Researcher: The target is a nitrate reductase molybdenum cofactor assembly chaperone from Hydrogenothermaceae, and the binder is a nanobody.

Target sequence: MILSEKFELVSLLLRYPDEDIKQVVEKIDLKEIEDEKITKVINYYKETNLFEIQQEYVKSFDLNEKSTLYLTYHKFKDDPKRGNYLSRLVEYYREKGFEFVNNELPDFLPVVLEFVSYIDEETGKKVLQAFSKELNQIYEGLIKTDSKFTPLIEFILETIQEREVKQNG

Starting nanobody: QVQLVESGGGLVQPGGSLRLSCVDSRSDIYYFTSNWYRQAPGKERELVAALRITGRTEYADSVKGRFTISRDNAKNTVYLQMRDLKPEDTAVYYCNLALSEESPDDPWGQGTQVTVSS

Folding the sequences together gives this model.
Amino acid sequence: MILSEKFELVSLLLRYPDEDIKQVVEKIDLKEIEDEKITKVINYYKETNLFEIQQEYVKSFDLNEKSTLYLTYHKFKDDPKRGNYLSRLVEYYREKGFEFVNNELPDFLPVVLEFVSYIDEETGKKVLQAFSKELNQIYEGLIKTDSKFTPLIEFILETIQEREVKQNG
Amino acid sequence: QVQLVESGGGLVQPGGSLRLSCVDSRSDIYYFTSNWYRQAPGKERELVAALRITGRTEYADSVKGRFTISRDNAKNTVYLQMRDLKPEDTAVYYCNLALSEESPDDPWGQGTQVTVSS
Repeated sequence: MILSEKFELVSLLLRYPDEDIKQVVEKIDLKEIEDEKITKVINYYKETNLFEIQQEYVKSFDLNEKSTLYLTYHKFKDDPKRGNYLSRLVEYYREKGFEFVNNELPDFLPVVLEFVSYIDEETGKKVLQAFSKELNQIYEGLIKTDSKFTPLIEFILETIQEREVKQNG
Repeated sequence: QVQLVESGGGLVQPGGSLRLSCVDSRSDIYYFTSNWYRQAPGKERELVAALRITGRTEYADSVKGRFTISRDNAKNTVYLQMRDLKPEDTAVYYCNLALSEESPDDPWGQGTQVTVSS
């Protein structure tokens, strides 16, 4: 499984779990996944009923401001500058030919990961690196709540740290 | 061995509708990308529609607004809903279910014939 596919899968796993998502995740061929962190969360989905996963999701992301998936909230909270940042992010998506049709904000981490999976790998890593501080804040919040979703943020953070050791092939 | 079964093709008049189905008869595995291709006589095979694991869809310009790719997760079946069919949509339609870009060449089914006749 290539990196863009792993980002797509992590995007799916960070969305509010419904029946469709659970059915998809239960049917993923684990032999295609080459990452222990992603596999851990998939196994959690396979071993856990939907209602319990939904409770874990709400506890992890909706009831704890430190781990909210809205990346620019960590920078700005209620500062009006957030609206300008969000507008620029939408504009950047359009420049890259990325369209998202749901009603979610452009700084929602699952949307950002979908965008990153759509563009070239090097540029995608830079986009995520621009949110490194916010990603670390989410990680720390998930650790404090002992969240089952923590491994997904670990995957992202490890991936963007690998950029500095990569050389031209 | 993966074995893809396309169905739902047939003869239809212009402006008509068909729904194509694709299922892997040997596996209940969810594929990261589900694709519909078509090949008309004397032409190269072309991508018609794609569905990513996230639900993102892509369409050829010639079918945008008329065709809809979807999936029934409970049945592990991929659909192509075709509306407002035109003579130029006449082709054999093939599904392709991809596990990963790193995987070897994915198998093709036998296809299903769609004929739009005036």

Numbering runs sequentially along each chain. What is the site like?

Modeller: It is largely helical and acidic. The target's Glu5, Glu8, Glu32 and Glu114 lie near nonpolar Leu12, Val24 and Ile28 and positively charged Lys27. All structures and binding outcomes here are computed predictions, with no assay behind them.

Researcher: The starting nanobody is our reference. Its Phe32, in CDR1, lies against the target's Met1, Glu5 and Leu9, while Glu101, in CDR3, touches Ile2 and makes a backbone hydrogen bond to Glu5. What about Phe32→Leu with Glu101→Met?

Modeller: That mutant is predicted to bind much worse, with no reliable pose. Leucine may fill the ring's space poorly, but either change could be responsible.

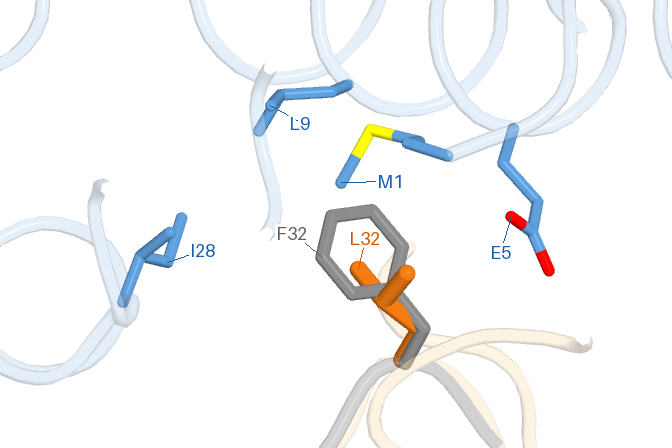
Phe32→Leu near the target's Met1, Glu5 and Leu9, with the old side chain gray, the new one orange and target residues blue. Here and below, any dashes link polar atoms that lie close in one sampled model; only those that persist from model to model count as bonds in the text.

Researcher: And Asp28→Tyr with Arg56→Ser? Asp28, in CDR1, grazes the target's Lys27. Arg56, in CDR2, rests on its Phe98 and hydrogen-bonds to the Glu99 backbone.

Modeller: Predicted binding is far worse, and the placement is uncertain. Serine lacks arginine's reach and positive charge, which may matter on this acidic surface.

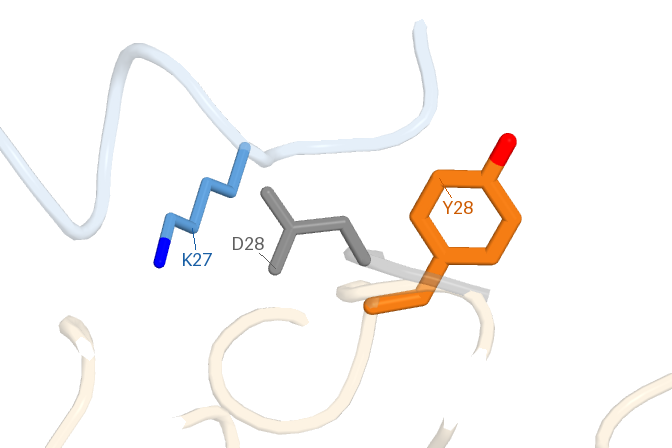
Asp28→Tyr, laid onto the reference pose, beside the target's Lys27.

Researcher: What about Asp28→Asn, again beside the target's Lys27, with Thr33→Tyr at a CDR1 position that has no steady contact?

Modeller: The mutant is predicted to bind about as well, so the reference stays. Asn28 still brushes the lysine, and Tyr33 lies against the target's Glu5 and hydrogen-bonds to it. An added contact need not bring a net gain.

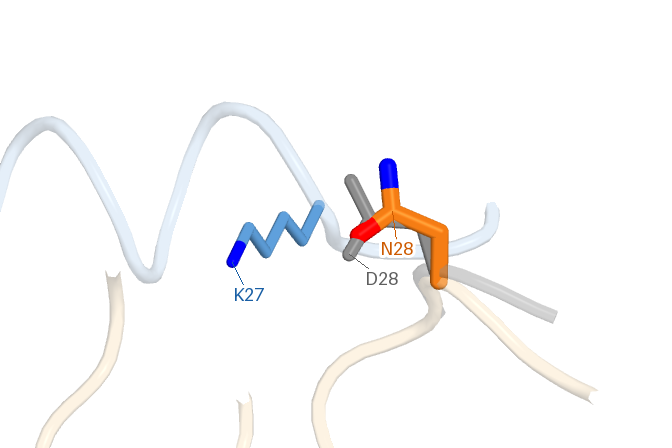
Asp28→Asn beside the target's Lys27.

Researcher: Suppose Thr33→Tyr comes with Thr54→Ala and Leu99→Ser. Thr54, in CDR2, touches the target's Glu8 and hydrogen-bonds to Glu114; Leu99, in CDR3, touches its Glu32.

Modeller: This one is predicted to bind better and becomes the reference, carrying all three changes. Tyr33 again bonds to the target's Glu5, Ala54 keeps Glu8 but gives up Glu114, and Ser99 still meets Glu32. The binder's Ile53 leaves the target's Leu12. Polar serine may suit a glutamate neighbour better than leucine does, though no single change can claim the gain.

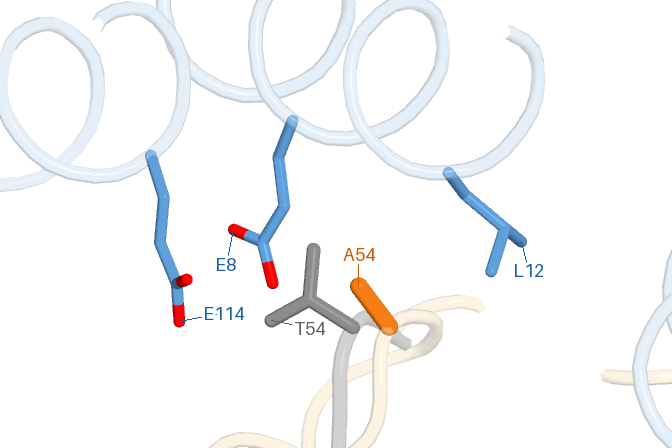
Thr54→Ala among the target's Glu8, Leu12 and Glu114.

Researcher: In CDR1, Ile29 touches the target's Asp29, and Tyr30 sits on its Val24 and Lys27, bonding backbone to backbone with the lysine. What do Ile29→Thr and Tyr30→Ala do?

Modeller: They are predicted to bind better together, and both enter the reference. Thr29 only skims the target, while Ala30 keeps those tyrosine contacts. The binder's Arg56 gains a salt bridge to the target's Glu114, and framework residues Asn73 and Ala74 gain hydrogen bonds involving Asp20 and Lys27 respectively. Less bulk may let the nanobody settle closer.

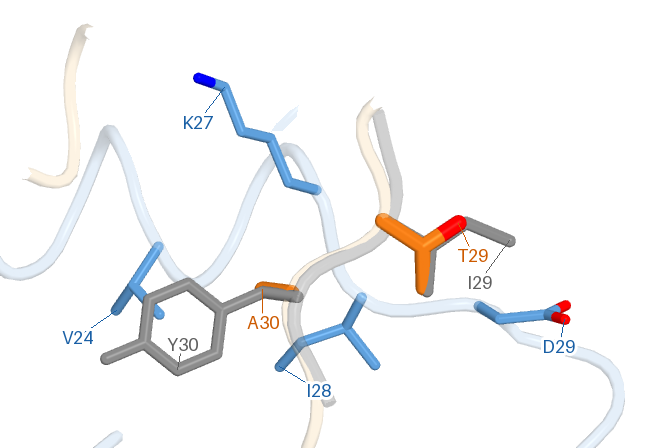
Tyr30→Ala and Ile29→Thr near the target's Val24, Lys27, Ile28 and Asp29.

Researcher: How about Ile53→Val with Ser100→Tyr? Ile53, in CDR2, nestles against the target's Val24 and Ile28; Ser100, in CDR3, touches Met1 and hydrogen-bonds to Glu5.

Modeller: The prediction is much worse binding. Val53 contacts the target's Glu8 instead, Tyr100 turns to Glu32, and the binder's Arg56 loses its salt bridge. Giving up both nonpolar packing and polar bonds is a plausible cause.

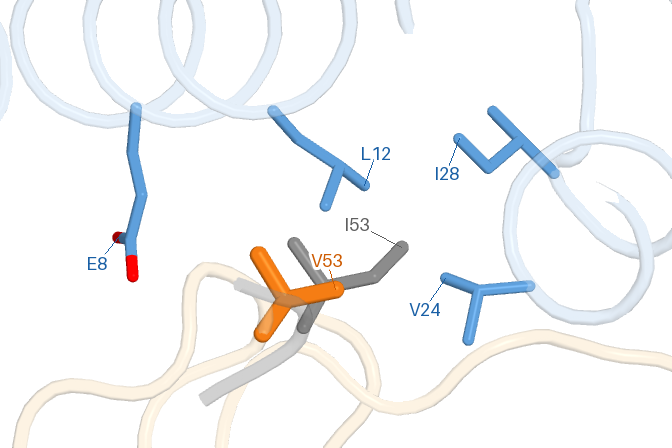
Ile53→Val among the target's Glu8, Leu12, Val24 and Ile28.

Researcher: Take Ala30→Trp, Tyr33→Arg and Glu102→Val. Ala30 holds the target's Val24 and Lys27, Tyr33 its Glu5, and Glu102, in CDR3, its Ile2.

Modeller: That combination is predicted to bind far worse. Trp30 spreads over the target's Met1, Lys27, Ile28 and Glu32 but loses the backbone bond. Arg33 finds no lasting partner, and Val102 hardly reaches Ile2. The large ring may displace the loop.

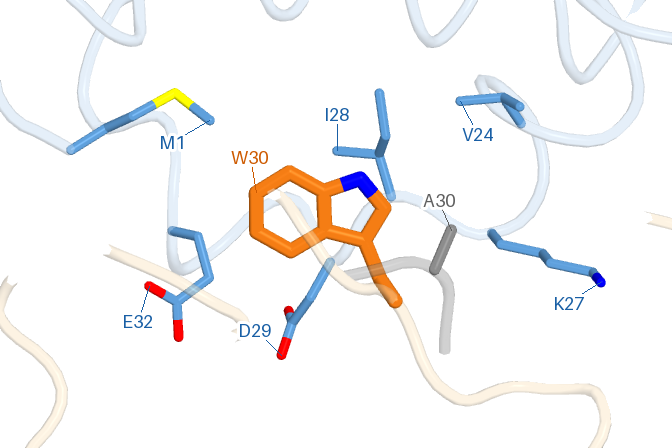
Ala30→Trp near the target's Met1, Val24, Lys27, Ile28 and Glu32.

Researcher: And Ala30→Val with Tyr33→Arg, at those same contacts with the target's Val24, Lys27 and Glu5?

Modeller: Again, it is expected to bind much worse. Val30 preserves alanine's contacts, but Arg33 fails to engage the target's Glu5, and the binder's Ala74 loses its bond to Lys27. Opposite charge apparently does not replace tyrosine's fit, though valine may share the blame.

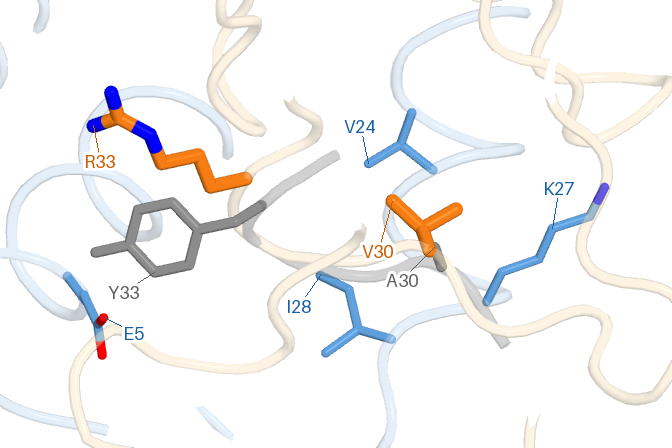
Ala30→Val and Tyr33→Arg with the target's Glu5, Val24, Lys27 and Ile28.

Researcher: What of Ile53→Leu with Arg56→Gly? The isoleucine meets the target's Val24 and Ile28, and the arginine its Phe98, Glu99 and Glu114.

Modeller: Far worse binding is predicted, without a dependable pose. Glycine has no side chain to make arginine's contacts, and leucine's different branching could add to the cost.

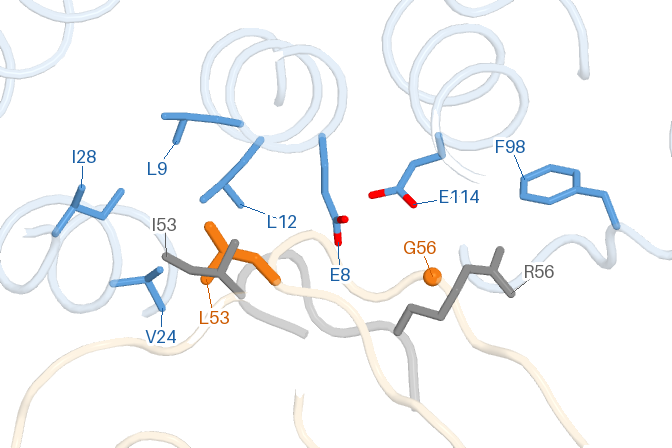
Ile53→Leu and Arg56→Gly with the target's Val24, Ile28, Phe98 and Glu114.

Researcher: Consider Asp28→Glu, Ile53→Leu and Ser100→Thr. Asp28 now forms a salt bridge with the target's Lys27, Ile53 covers Val24 and Ile28, and Ser100 bonds to Glu5.

Modeller: The mutant is predicted to bind much worse. Glu28 loses the bridge, Thr100 loses the hydrogen bond, and Leu53 trades the target's Ile28 for Leu12 and a backbone bond to Glu8. These conservative changes suggest that length and branching matter as well as chemical class.

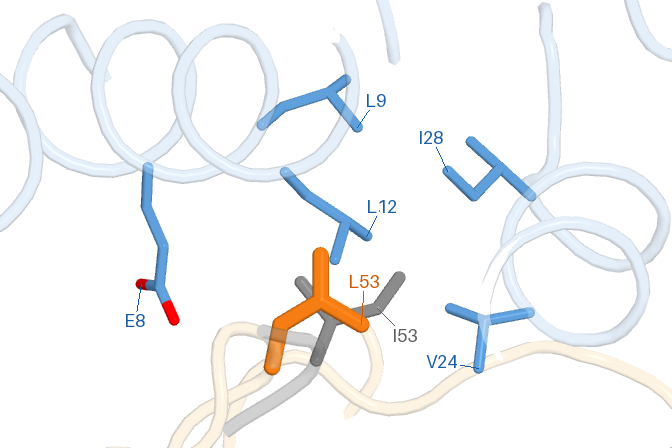
Ile53→Leu among the target's Glu8, Leu12, Val24 and Ile28.

Researcher: How do Thr29→Val, Arg56→Lys and Glu101→Asp fare? Thr29 skims the target's Lys27 and Asp29, Arg56 spans Phe98, Glu99 and Glu114, and Glu101 meets Ile2 and Glu5.

Modeller: They are predicted to bind far worse, and the pose moves. Val29 grazes the target's Lys27, and Asp101 keeps the backbone bond but loses Ile2. Lys56 makes only faint contacts and no salt bridge, perhaps because it lacks arginine's flat, hydrogen-bond-rich tip.

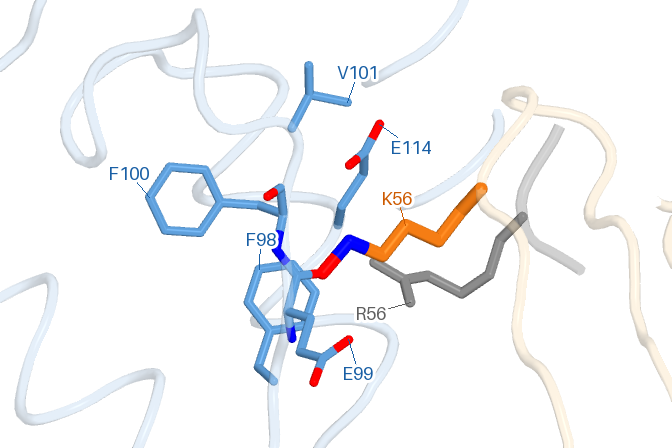
Arg56→Lys near the target's Phe98, Glu99 and Glu114.

Researcher: And Tyr33→Asp with Ala54→Tyr? Tyr33 bonds to the target's Glu5, while Ala54 sits against Glu8 and Leu12.

Modeller: Modelled binding is much worse, and no convincing pose emerges. Aspartate would put negative charge beside a glutamate, and tyrosine may overfill alanine's space.

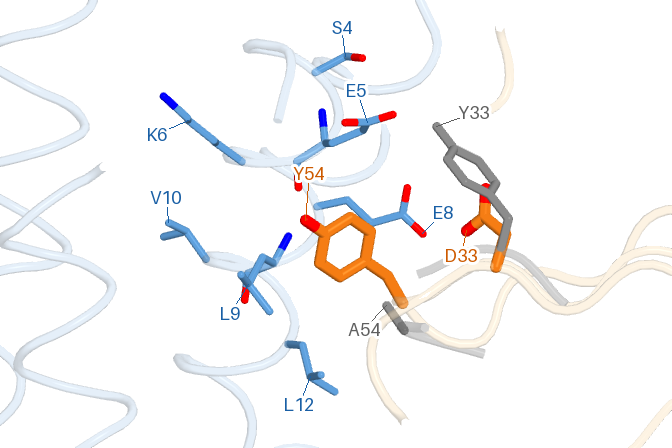
Ala54→Tyr and Tyr33→Asp, laid onto the reference pose, near the target's Glu5, Glu8 and Leu12.

Researcher: What if Ala30→Tyr restores the original residue by the target's Val24 and Lys27, alongside Ser99→Phe by its Glu32?

Modeller: That pair is predicted to bind far worse. Tyr30 keeps the local contacts and Phe99 adds the target's Asp29, but the binder's Arg56 loses Phe98 and Glu114, and Asn73 loses Asp20. Bulk here may unseat distant parts of the interface.

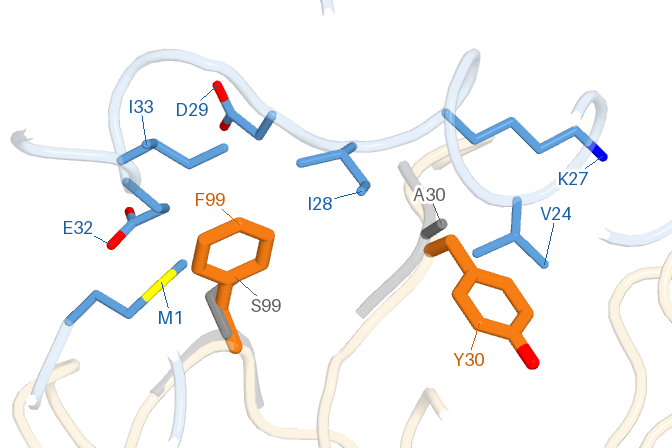
Ala30→Tyr and Ser99→Phe near the target's Val24, Lys27, Asp29 and Glu32.

Researcher: What about Ala30→Phe, Ile53→Leu and Arg56→Ser? The original side chains at 30 and 53 share the target's Val24, and the arginine reaches Phe98, Glu99 and Glu114.

Modeller: Much worse binding is expected, with no trustworthy placement. Crowding, altered packing or the missing arginine could each contribute.

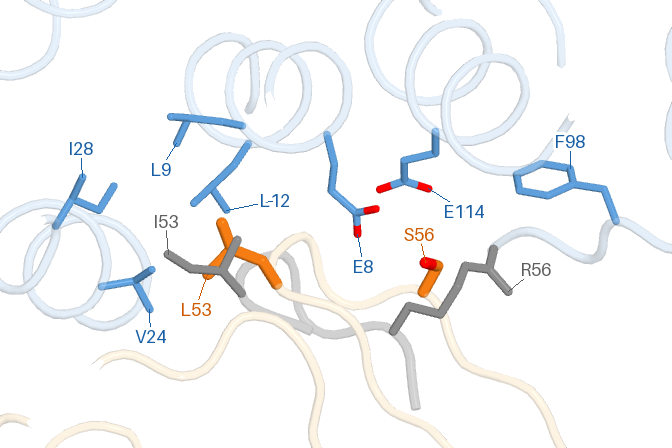
Ile53→Leu and Arg56→Ser with the target's Val24, Ile28, Phe98 and Glu114.

Researcher: And Asp28→Glu, Phe32→Met and Tyr33→Arg? Asp28 pairs with the target's Lys27, Phe32 covers Met1, Glu5 and Glu8, and Tyr33 bonds to Glu5.

Modeller: This mutant is predicted to bind far worse. Met32 keeps the ring's partners and adds the target's Leu9, but Glu28 only brushes Lys27, Arg33 makes no stable contact, and the binder's Arg56 loses its bridge. The extra packing seems not to repay the lost polar bonds.

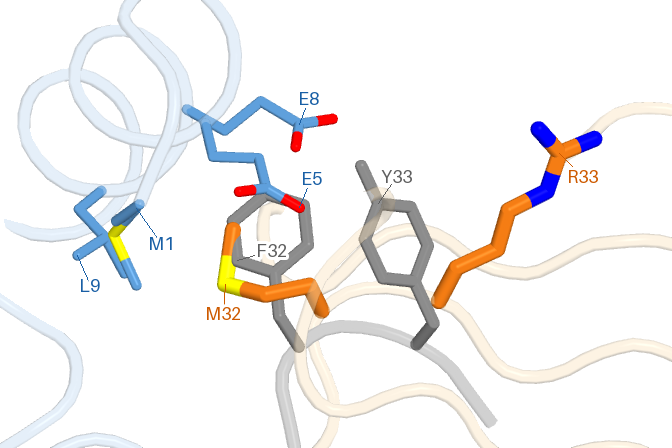
Phe32→Met and Tyr33→Arg near the target's Met1, Glu5, Glu8 and Leu9.

Researcher: Which design is best overall?

Modeller: It is the reference carrying Ile29→Thr, Tyr30→Ala, Thr33→Tyr, Thr54→Ala and Leu99→Ser. It is predicted to bind far better than the start, with a confidently modelled interface.

Final nanobody: QVQLVESGGGLVQPGGSLRLSCVDSRSDTAYFYSNWYRQAPGKERELVAALRIAGRTEYADSVKGRFTISRDNAKNTVYLQMRDLKPEDTAVYYCNLASSEESPDDPWGQGTQVTVSS

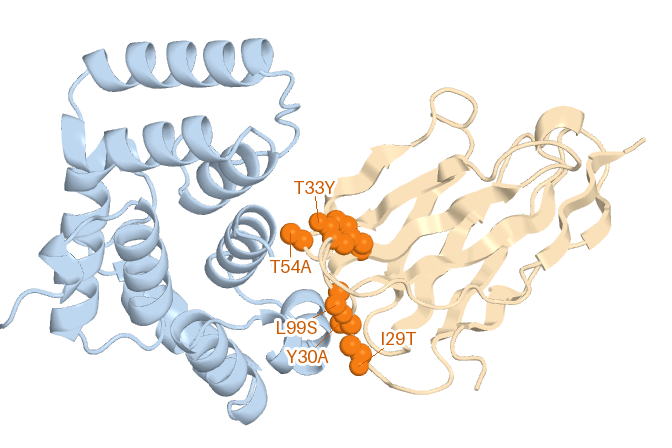
The final complex, with the target pale blue, the binder pale orange and side chains that differ from the start as orange spheres.

Researcher: So what does this target want from a binder?

Modeller: The predictions favor Arg52 and Arg56 on the binder, pairing with the target's Glu8 and Glu114, and a short, acidic Asp28 facing its Lys27. The binder's Tyr33 and Ser100 supply hydrogen bonds to the target's Glu5, with Phe32 packed alongside, while Ile53 offers a branched nonpolar side chain to Val24 and Ile28. Small residues are favored at binder positions 30, 54 and 99, with the backbone at 30 and framework residues 73 and 74 bonding to the target's helix around Lys27.

The predictions disfavor mutants that put large rings at binder positions 30, 54, 99 or 100, put charge at 33, or replace Ile53 or Arg56, even with close relatives. Every mutant combines changes, so these preferences are inferences about each position.